The target was a MarR family transcriptional regulator from Burkholderiales.

Target sequence: MMPAELPAFKVIQKLGRTYRAMLSSFDASLGQPLPRWRILLALHQQGEVSQKQLVEDLRIDPAALTRQVKAMQNLGLIVRRPDERDNRLTNVSLTQQGIDVVLQILPRRAAFFDQMLSDLSADDVETLGRLLDKLERRLSTGMLDAPSGKSGGRLRAASPSTDTA

Starting nanobody binder, numbered sequentially along the chain: QVQLVESGGGLVQAGGSLRLSCAASGFTDAFSMSAWYRQAPGKEREWVAAIWQSKGRTKYADSVKGRFTISRDNAKNTVYLQMNSLKPEDTAVYYCYVFDGDEYWGQGTQVTVSA

Predicted complex (target, then binder):
Amino acid sequence: MMPAELPAFKVIQKLGRTYRAMLSSFDASLGQPLPRWRILLALHQQGEVSQKQLVEDLRIDPAALTRQVKAMQNLGLIVRRPDERDNRLTNVSLTQQGIDVVLQILPRRAAFFDQMLSDLSADDVETLGRLLDKLERRLSTGMLDAPSGKSGGRLRAASPSTDTA
Amino acid sequence: QVQLVESGGGLVQAGGSLRLSCAASGFTDAFSMSAWYRQAPGKEREWVAAIWQSKGRTKYADSVKGRFTISRDNAKNTVYLQMNSLKPEDTAVYYCYVFDGDEYWGQGTQVTVSA
């Protein structure tokens, strides 16, 4: 017998499909895959950054980051060098070509997300952000204390959305 | 609320100079990165110059190197673009871009360089 949370499972499936659709549309519209764009933008905004820091900031798998950074180096978008203070760290920075790509995409990216959200009211966008924040915080702190059965309404209260980014 | 206001545009003869300003209000801290973009009629917006708060690093598009200088005044929360040796090809609407956790764009200021 299916649990009473069948609608909740459908919501999670919709989240996954929406994310995949966004990835495909982003690449088609802007000419760079979204995961590569996230790296390019981070380097543009912060300058030189270690690969370790990029893994932490972007929350991506270290092996996947290494493959992307090597591919981007082969495309002439970035350079890598050992850190001067800790040679176990590899630092990454944009080339002139990498900067040109970032700067060309920045104004078009704003238009892309405006179009993506165009059927949502401002209240809809705010609510969606708040709900996603709650989910992200739950997953980030782990599944520590999901009571079996009944919680009595004492599930961890969502924090105010003052920590949005 | 955050606002960026560009000023200093206008009409100038080739070889002349202009200084653009981008005054930022509603910020509580210094920006981490700022840039100037420009858009000529019928063309895509292109970057011109960028400045990062960290270490004062600057970068310039090849077409403006040696002629344009980006700078910032943290006390005034203002970013400047000094444009010297202007050419007709520099004619465009110039836009300020600021990053401070979020991204902001100004409304633009017209620069027209006559032959």
């Amino acid at each position: 017998m299916m649990p009473a949370e069948l609608p909740a499972f459908k919501v999670i499936q919709k989240l996954g499909r929406t994310y995949r659709a966004m990835l495909s549309s982003f690449d088609a519209s802007l000419g760079q895959p979204l995961p590569r764009w996230r790296i390019l933008l981070a380097l543009h905004q912060q300058g030189e950054v270690s690969q370790k820091q990029l893994v932490e900031d972007l929350r991506i798998d270290p092996a996947a980051l290494t493959r992307q950074v090597k591919a981007m180096q082969n495309l002439g978008l970035i350079v890598r060098r050992p850190d001067e203070r800790d040679n176990r760290l590899t630092n990454v920075s944009l080339t002139q070509q990498g900067i040109d790509v970032v700067l060309q995409i920045l104004p078009r990216r704003a238009a892309f997300f405006d179009q993506m959200l165009s059927d949502l009211s401002a209240d809809d966008v705010e609510t969606l952000g708040r709900l996603l924040d709650k989910l992200e915080r739950r997953l980030s702190t782990g599944m520590l204390d999901a009571p079996s059965g009944k919680s009595g309404g004492r599930l961890r209260a969502a924090s105010p959305s003052t920590d949005t980014a | 609320q955050v606002q960026l206001v560009e000023s200093g545009g206008g009409l100038v003869q080739a070889g002349g100079s202009l200084r653009l300003s981008c005054a930022a209000s509603g910020f509580t801290d210094a920006f981490s990165m700022s840039a100037w973009y420009r858009q000529a009629p019928g063309k895509e917006r292109e970057w011109v110059a960028a400045i990062w708060q960290s270490k004062g690093r600057t970068k310039y598009a090849d077409s403006v190197k040696g002629r344009f200088t980006i700078s910032r005044d943290n006390a005034k929360n203002t970013v400047y673009l000094q444009m010297n040796s202007l050419k007709p090809e520099d004619t465009a609407v110039y836009y300020c871009y600021v990053f401070d956790g979020d991204e902001y764009w100004g409304q633009g200021t017209q620069v027209t360089v006559s032959a």

All structures and outcomes were computed predictions, with no laboratory measurement behind them.

## Candidate 1: S32T/E103G

In the starting binder, the first baseline, S32 in CDR1 had no stable target contact, and E103 in CDR3 formed a salt bridge with target R109. The variant's predicted grip was tighter, and it became the baseline. Neither new residue made a stable contact, but the pose shifted. Binder E44 gained a salt bridge to target R108 and binder K59 a hydrogen bond to target Q96, while binder W52 lost its hydrogen bond to the target H44 backbone. The new pose may have outweighed the lost bonds.

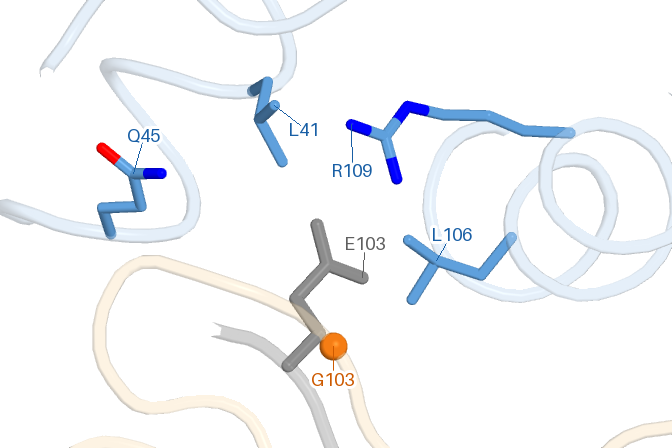
E103G near target L41, Q45, L106 and R109, with the old side chain gray, the new one orange and target residues blue. Each close-up shows one of several predicted models, with close polar atoms joined by dashes; the text counts only contacts that most of the models share.

## Candidate 2: K59R/F99I

Binder K59 in CDR2 hydrogen-bonded to target Q96, paired with target D100 and lay against target I99 and L103. Binder F99 in CDR3 rested on target L41 and Q45. The variant was predicted to bind far worse and was discarded. It had no reliable pose. Arginine preserved the charge, so losing the flat aromatic ring was a plausible, though unisolated, cause.

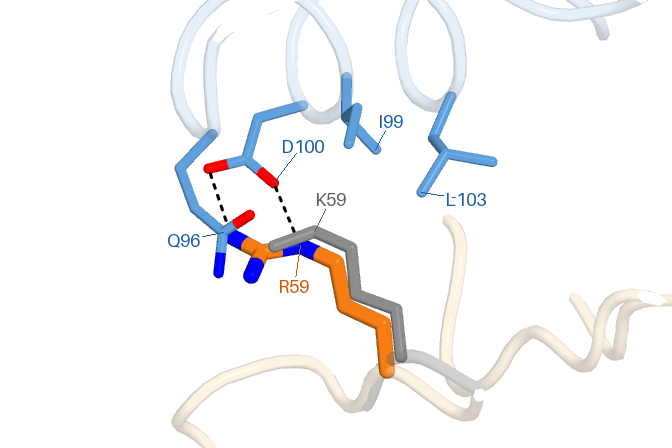
K59R near target Q96, I99, D100 and L103.

## Candidate 3: Y97S/F99Y

In CDR3, Y97 lay against target L106, and F99 against target L41 and Q45. Modeling suggested a large loss of affinity, and the baseline stood. No dependable pose emerged. Serine may have left L106 uncovered, or the added tyrosine hydroxyl may have fitted poorly beside nonpolar L41.

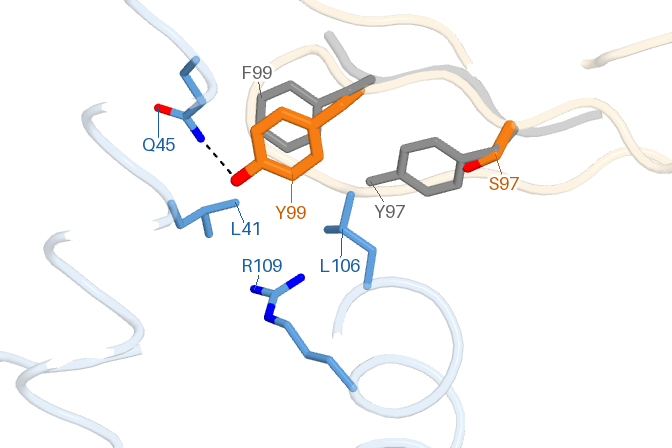
Y97S/F99Y near target L41, Q45, L106 and R109.

## Candidate 4: F31I/T32P

Neither CDR1 residue had a lasting target contact. The variant's computed grip was looser, and it was dropped. The replacements also stayed clear of the target, while binder F99 gained packing on target H44. The contacts did not explain the loss, although proline could have altered the loop's shape.

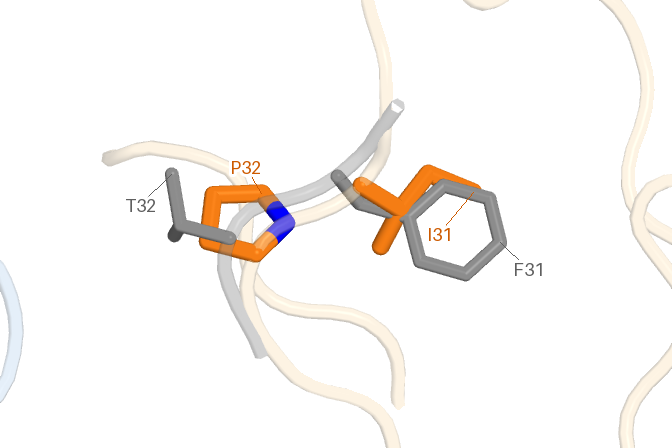
F31I/T32P, with no target residue close enough to be drawn.

## Candidate 5: W52G/G101V

W52 in CDR2 packed against target H44 and I99, and G101 in CDR3 grazed target Q45. The variant was expected to bind far worse and was not kept. Its placement on the target was uncertain. Removing the indole probably sacrificed a broad packing surface, and valine may also have restricted CDR3.

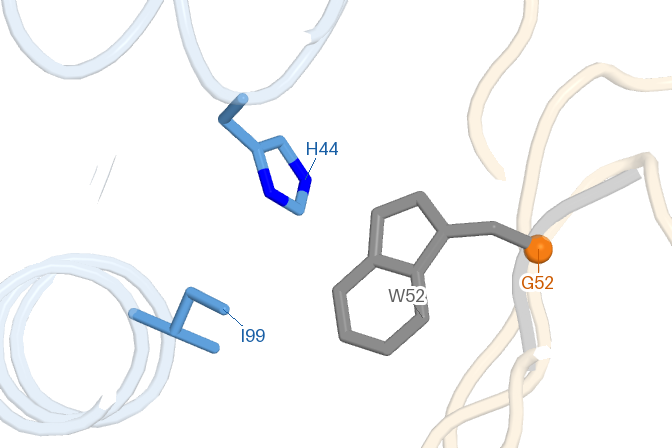
W52G near target H44 and I99, with the variant laid onto the earlier pose.

## Candidate 6: Y97H/F99L

Binder Y97 rested on target L106, and binder F99 on target L41 and Q45. Modeling indicated a gain in affinity, making this the baseline. H97 only brushed L106, and L99 lightly touched target L41, H44 and Q45. The binder's G101 backbone gained a hydrogen bond to target Q45, suggesting that the smaller pair let CDR3 settle differently.

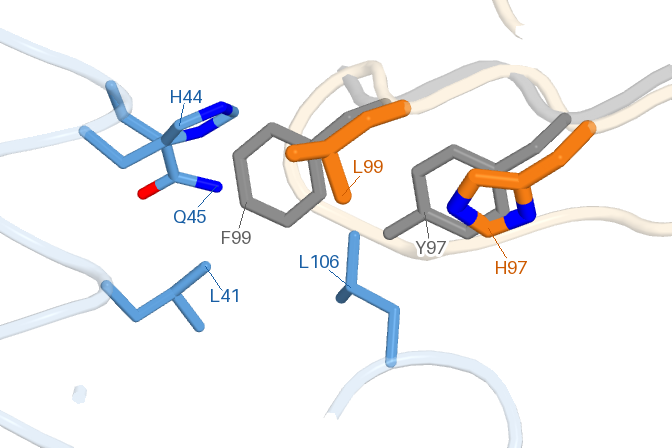
Y97H/F99L near target L41, H44, Q45 and L106.

## Candidate 7: L99F/D102N

In CDR3, L99 lightly touched target L41, H44 and Q45, and D102 had no stable contact. The predicted grip was far looser, so the baseline was retained. F99 packed against target L41 and Q45, N102 remained free, and the pose moved. Binder W52 regained its hydrogen bond to the target H44 backbone but left target I99. Binder R45 left target P107, and the bond from binder G101 to target Q45 disappeared. The ring may have fitted poorly alongside H97, though D102N could also have contributed.

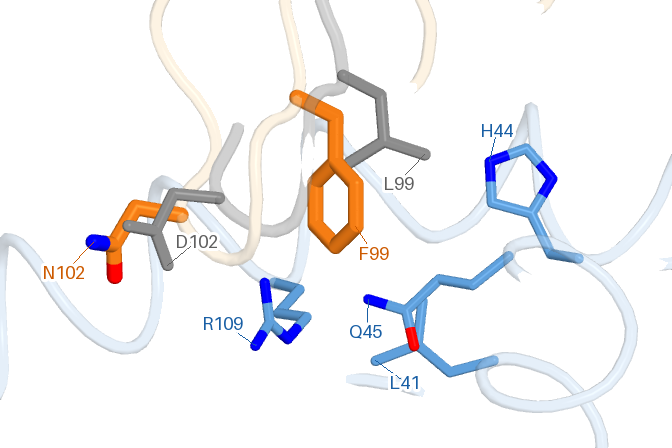
L99F/D102N near target L41, H44, Q45 and R109.

## Candidate 8: H97L/L99F

Binder H97 grazed target L106, and binder L99 grazed target L41, H44 and Q45. The variant was predicted to bind better and became the baseline. L97 still touched L106 only lightly, but F99 now packed against target L41, H44, Q45 and L106. Binder G101 lost its bond to target Q45. This design differed from candidate 1 only by Y97L, so leucine was favored over tyrosine there, perhaps because it left room for the phenylalanine to seat fully.

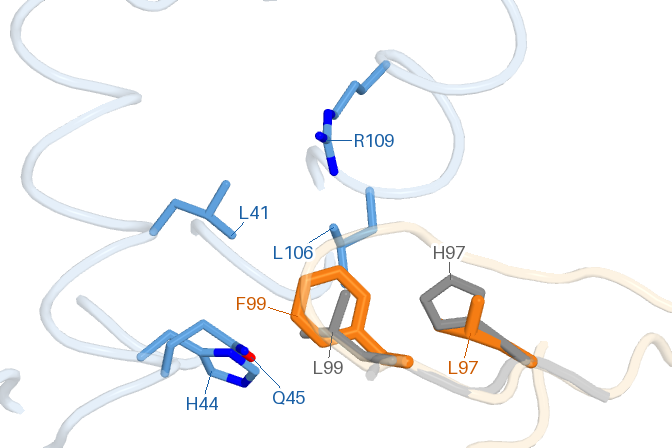
H97L/L99F near target L41, H44, Q45, L106 and R109.

## Candidate 9: T32A/F99L

In this baseline, binder T32 hydrogen-bonded to target Q45, and binder F99 covered target L41, H44, Q45 and L106. Modeling suggested a large drop in affinity, and the mutations were discarded. A32, lacking a hydroxyl, merely brushed Q45, and L99 kept all the ring's partners except H44. Binder M33 left target L103. New contacts from binder W52 to target H44 and from the binder's G101 backbone to target Q45 apparently did not compensate. Since L99 had been acceptable in candidate 6, the lost hydroxyl or the different neighbor at position 97 may have mattered.

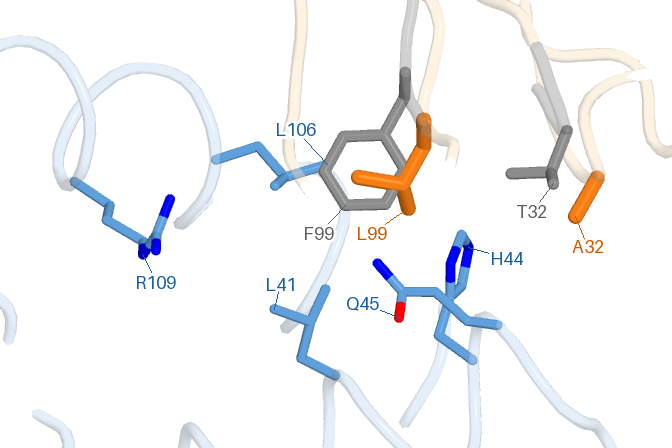
T32A/F99L near target L41, H44, Q45, L106 and R109.

## Candidate 10: R57S/D102N

R57 in CDR2 had no persistent contact, whereas binder D102 now formed a salt bridge with target R109. The computed grip was tighter, and both mutations were carried forward. S57 made no stable contact, N102 only grazed R109, and binder framework residue W47 gained packing on target Q104. The salt bridge appeared dispensable, and D102N, also present in candidate 7, was evidently not harmful in every setting. Neither mutation could be credited alone.

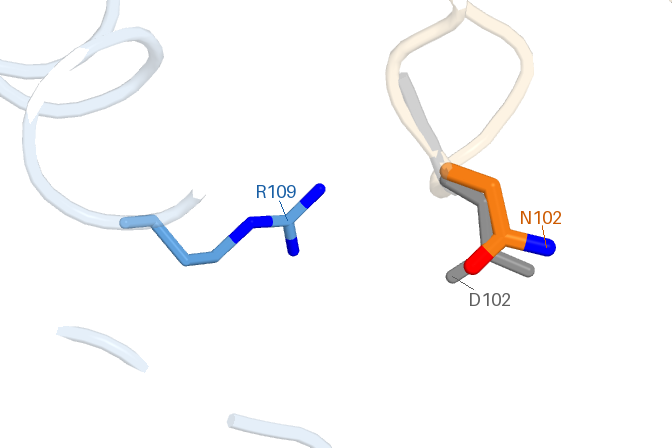
D102N near target R109.

## Candidate 11: G101P/N102L

The binder's G101 backbone hydrogen-bonded to target R109, which binder N102 touched lightly. The variant was expected to bind worse and was set aside. P101 only brushed target Q45 and R109, and L102 brushed R109. At target L103, binder K59 gained packing and binder A50 lost it. Proline's constrained backbone may have been unable to reproduce the glycine's hydrogen bond.

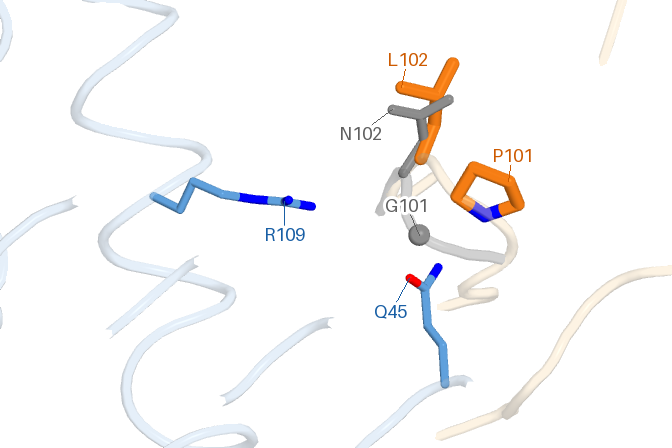
G101P/N102L near target Q45 and R109.

## Candidate 12: W52F/F99N

Binder W52 hydrogen-bonded to target H44 and lay against target I99, while binder F99 covered target L41, H44, Q45 and L106. Modeling pointed to a large loss of affinity, leaving the baseline unchanged. No reliable pose was found. Phenylalanine lacks the indole's hydrogen-bond donor, and small, polar asparagine is a poor match for leucines, so either mutation could have been responsible.

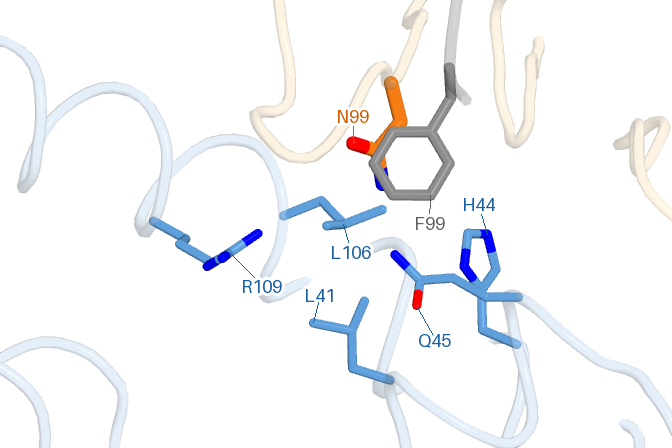
F99N near target L41, H44, Q45, L106 and R109.

## Candidate 13: D100P/G101M

In CDR3, D100 grazed target Q45, and the G101 backbone bonded to target R109. The predicted grip was far looser, and the variant was dropped. P100 still grazed Q45, but M101 had no stable contact. Binder N102 gained packing on target L106 and a hydrogen bond to target R109. However, binder T32 lost its bond to target Q45, and binder framework residue W105 left target L106 and A110. A reshaped loop probably disturbed these neighboring contacts.

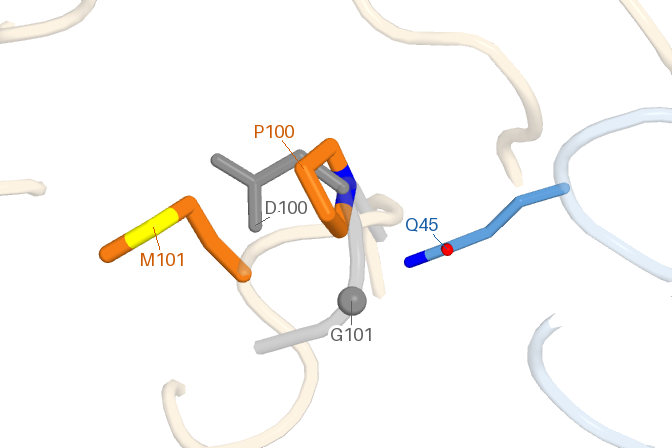
D100P/G101M near target Q45, with the old binder laid onto the new pose.

## Candidate 14: F31I/D100Q

Binder F31 had no stable contact, and binder D100 lightly touched target Q45. The variant was predicted to bind worse and was not retained. Neither replacement engaged the target. The binder's G101 backbone gained a bond to target Q45 as binder T32 lost one, while binder M33 and W47 left target L103 and Q104, respectively. The effect seemed indirect. F31I had also appeared in candidate 4, hinting that F31 might support CDR1.

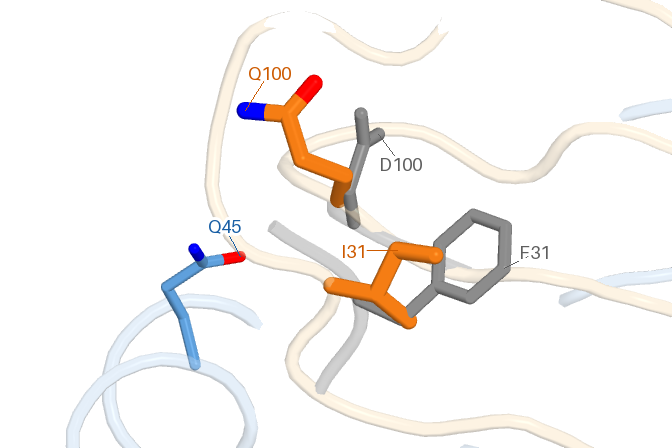
F31I/D100Q near target Q45.

## Candidate 15: W52E/K59R

In CDR2, W52 hydrogen-bonded to target H44 and rested on target I99, and K59 engaged target Q96, I99 and D100. Modeling suggested a steep fall in affinity, and the baseline stood. R59 preserved the lysine's hydrogen bond, packing and salt bridge, whereas E52 made no stable contact. Binder T32 and W47 also lost their contacts with target Q45 and Q104, respectively. Replacing the broad indole with a charged side chain was the likelier cause.

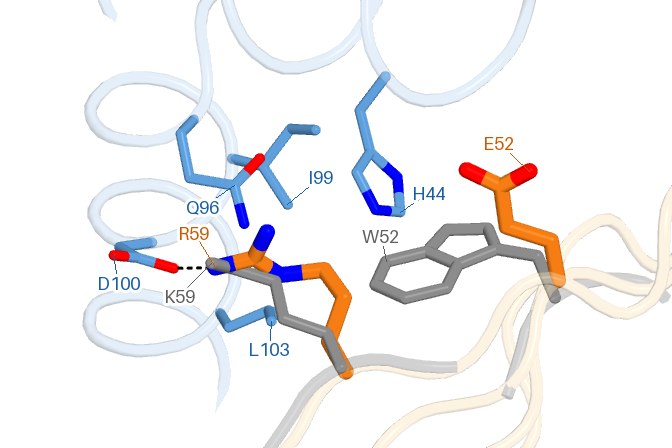
W52E/K59R near target H44, Q96, I99, D100 and L103.

## Candidate 16: F99I/D100M

Binder F99 covered target L41, H44, Q45 and L106, and binder D100 brushed target Q45. The computed grip was far looser, and the variant was discarded. Neither new residue held a contact. Binder W52 and K59 gained packing on target H44 and L103, respectively, but binder T32, M33 and G101 lost their contacts with target Q45, L103 and R109. Isoleucine, which branches close to the backbone, may have been unable to reach the surface that the ring covered.

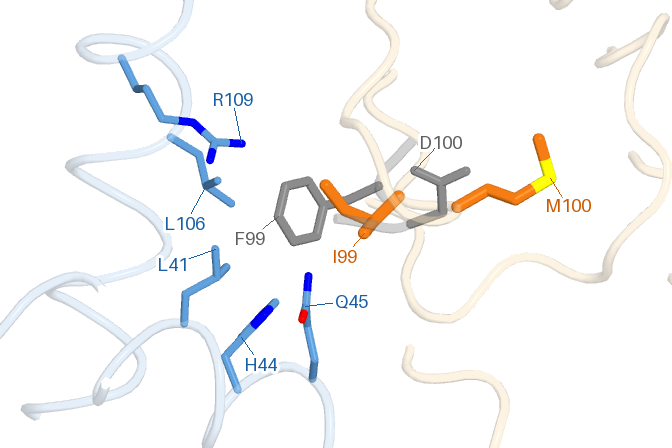
F99I/D100M near target L41, H44, Q45, L106 and R109.

## Candidate 17: G101P/G103F

The binder's G101 backbone hydrogen-bonded to target R109, and binder G103 lay just within reach of that arginine. The variant was expected to bind far worse and was not kept. It lacked a dependable pose. Replacing both glycines may have stiffened and crowded CDR3 beside R109.

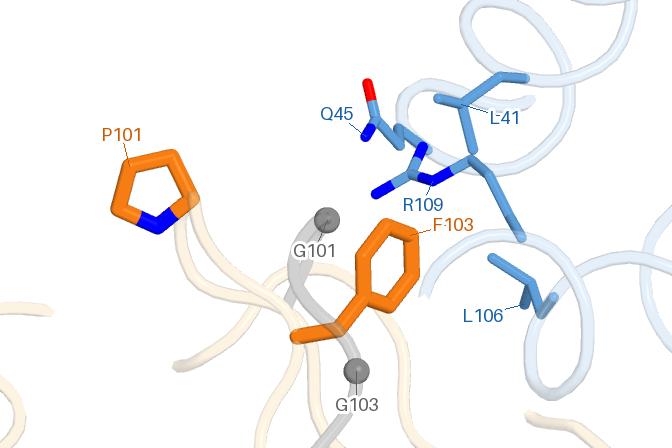
G101P/G103F near target L41, Q45, L106 and R109.

## Final design and target preferences

Candidate 10 was the best design overall, carrying S32T/R57S/Y97L/D102N/E103G. It had a confidently modeled interface and was predicted to bind far better than the starting nanobody.

Final sequence: QVQLVESGGGLVQAGGSLRLSCAASGFTDAFTMSAWYRQAPGKEREWVAAIWQSKGSTKYADSVKGRFTISRDNAKNTVYLQMNSLKPEDTAVYYCLVFDGNGYWGQGTQVTVSA

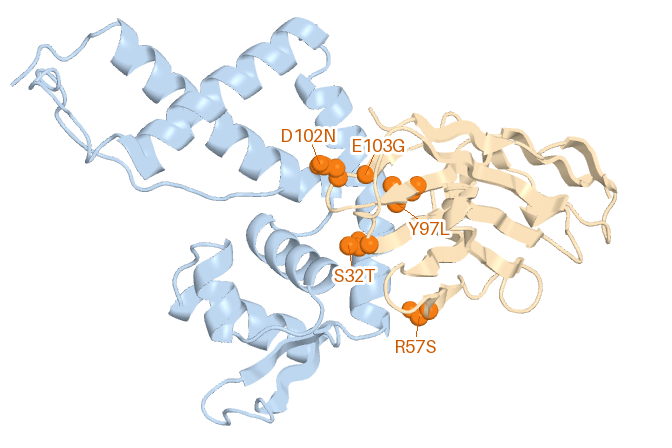
The final complex, with the target pale blue, the binder pale orange and side chains that differ from the start as orange spheres.

The predictions favored broad nonpolar coverage of the target's helical surface. Binder F99 covered target L41, H44, Q45 and L106, and did best beside leucine at position 97. Binder M33, Y37, W47 and A50 surrounded target L103, while binder Y37, R45 and W105 met target P107. These supporting residues were never varied.

The favored polar contacts came from a hydroxyl at binder T32 for target Q45, an indole at binder W52 for target H44, and a positive charge at binder K59 for target Q96 and D100. Binder E44 paired with target R108, and binder Y37 bonded to the target L103 backbone. Near target R109, the predictions favored glycines at binder positions 101 and 103, with a backbone hydrogen bond from G101 and no need for a salt bridge.

The predictions disfavored variants that replaced binder W52, G101, D100 or F31, introduced proline into CDR1 or CDR3, or placed isoleucine, tyrosine or asparagine at binder position 99. Leucine at that position depended on context. Because every candidate combined mutations, most of these single-position preferences remained inferences.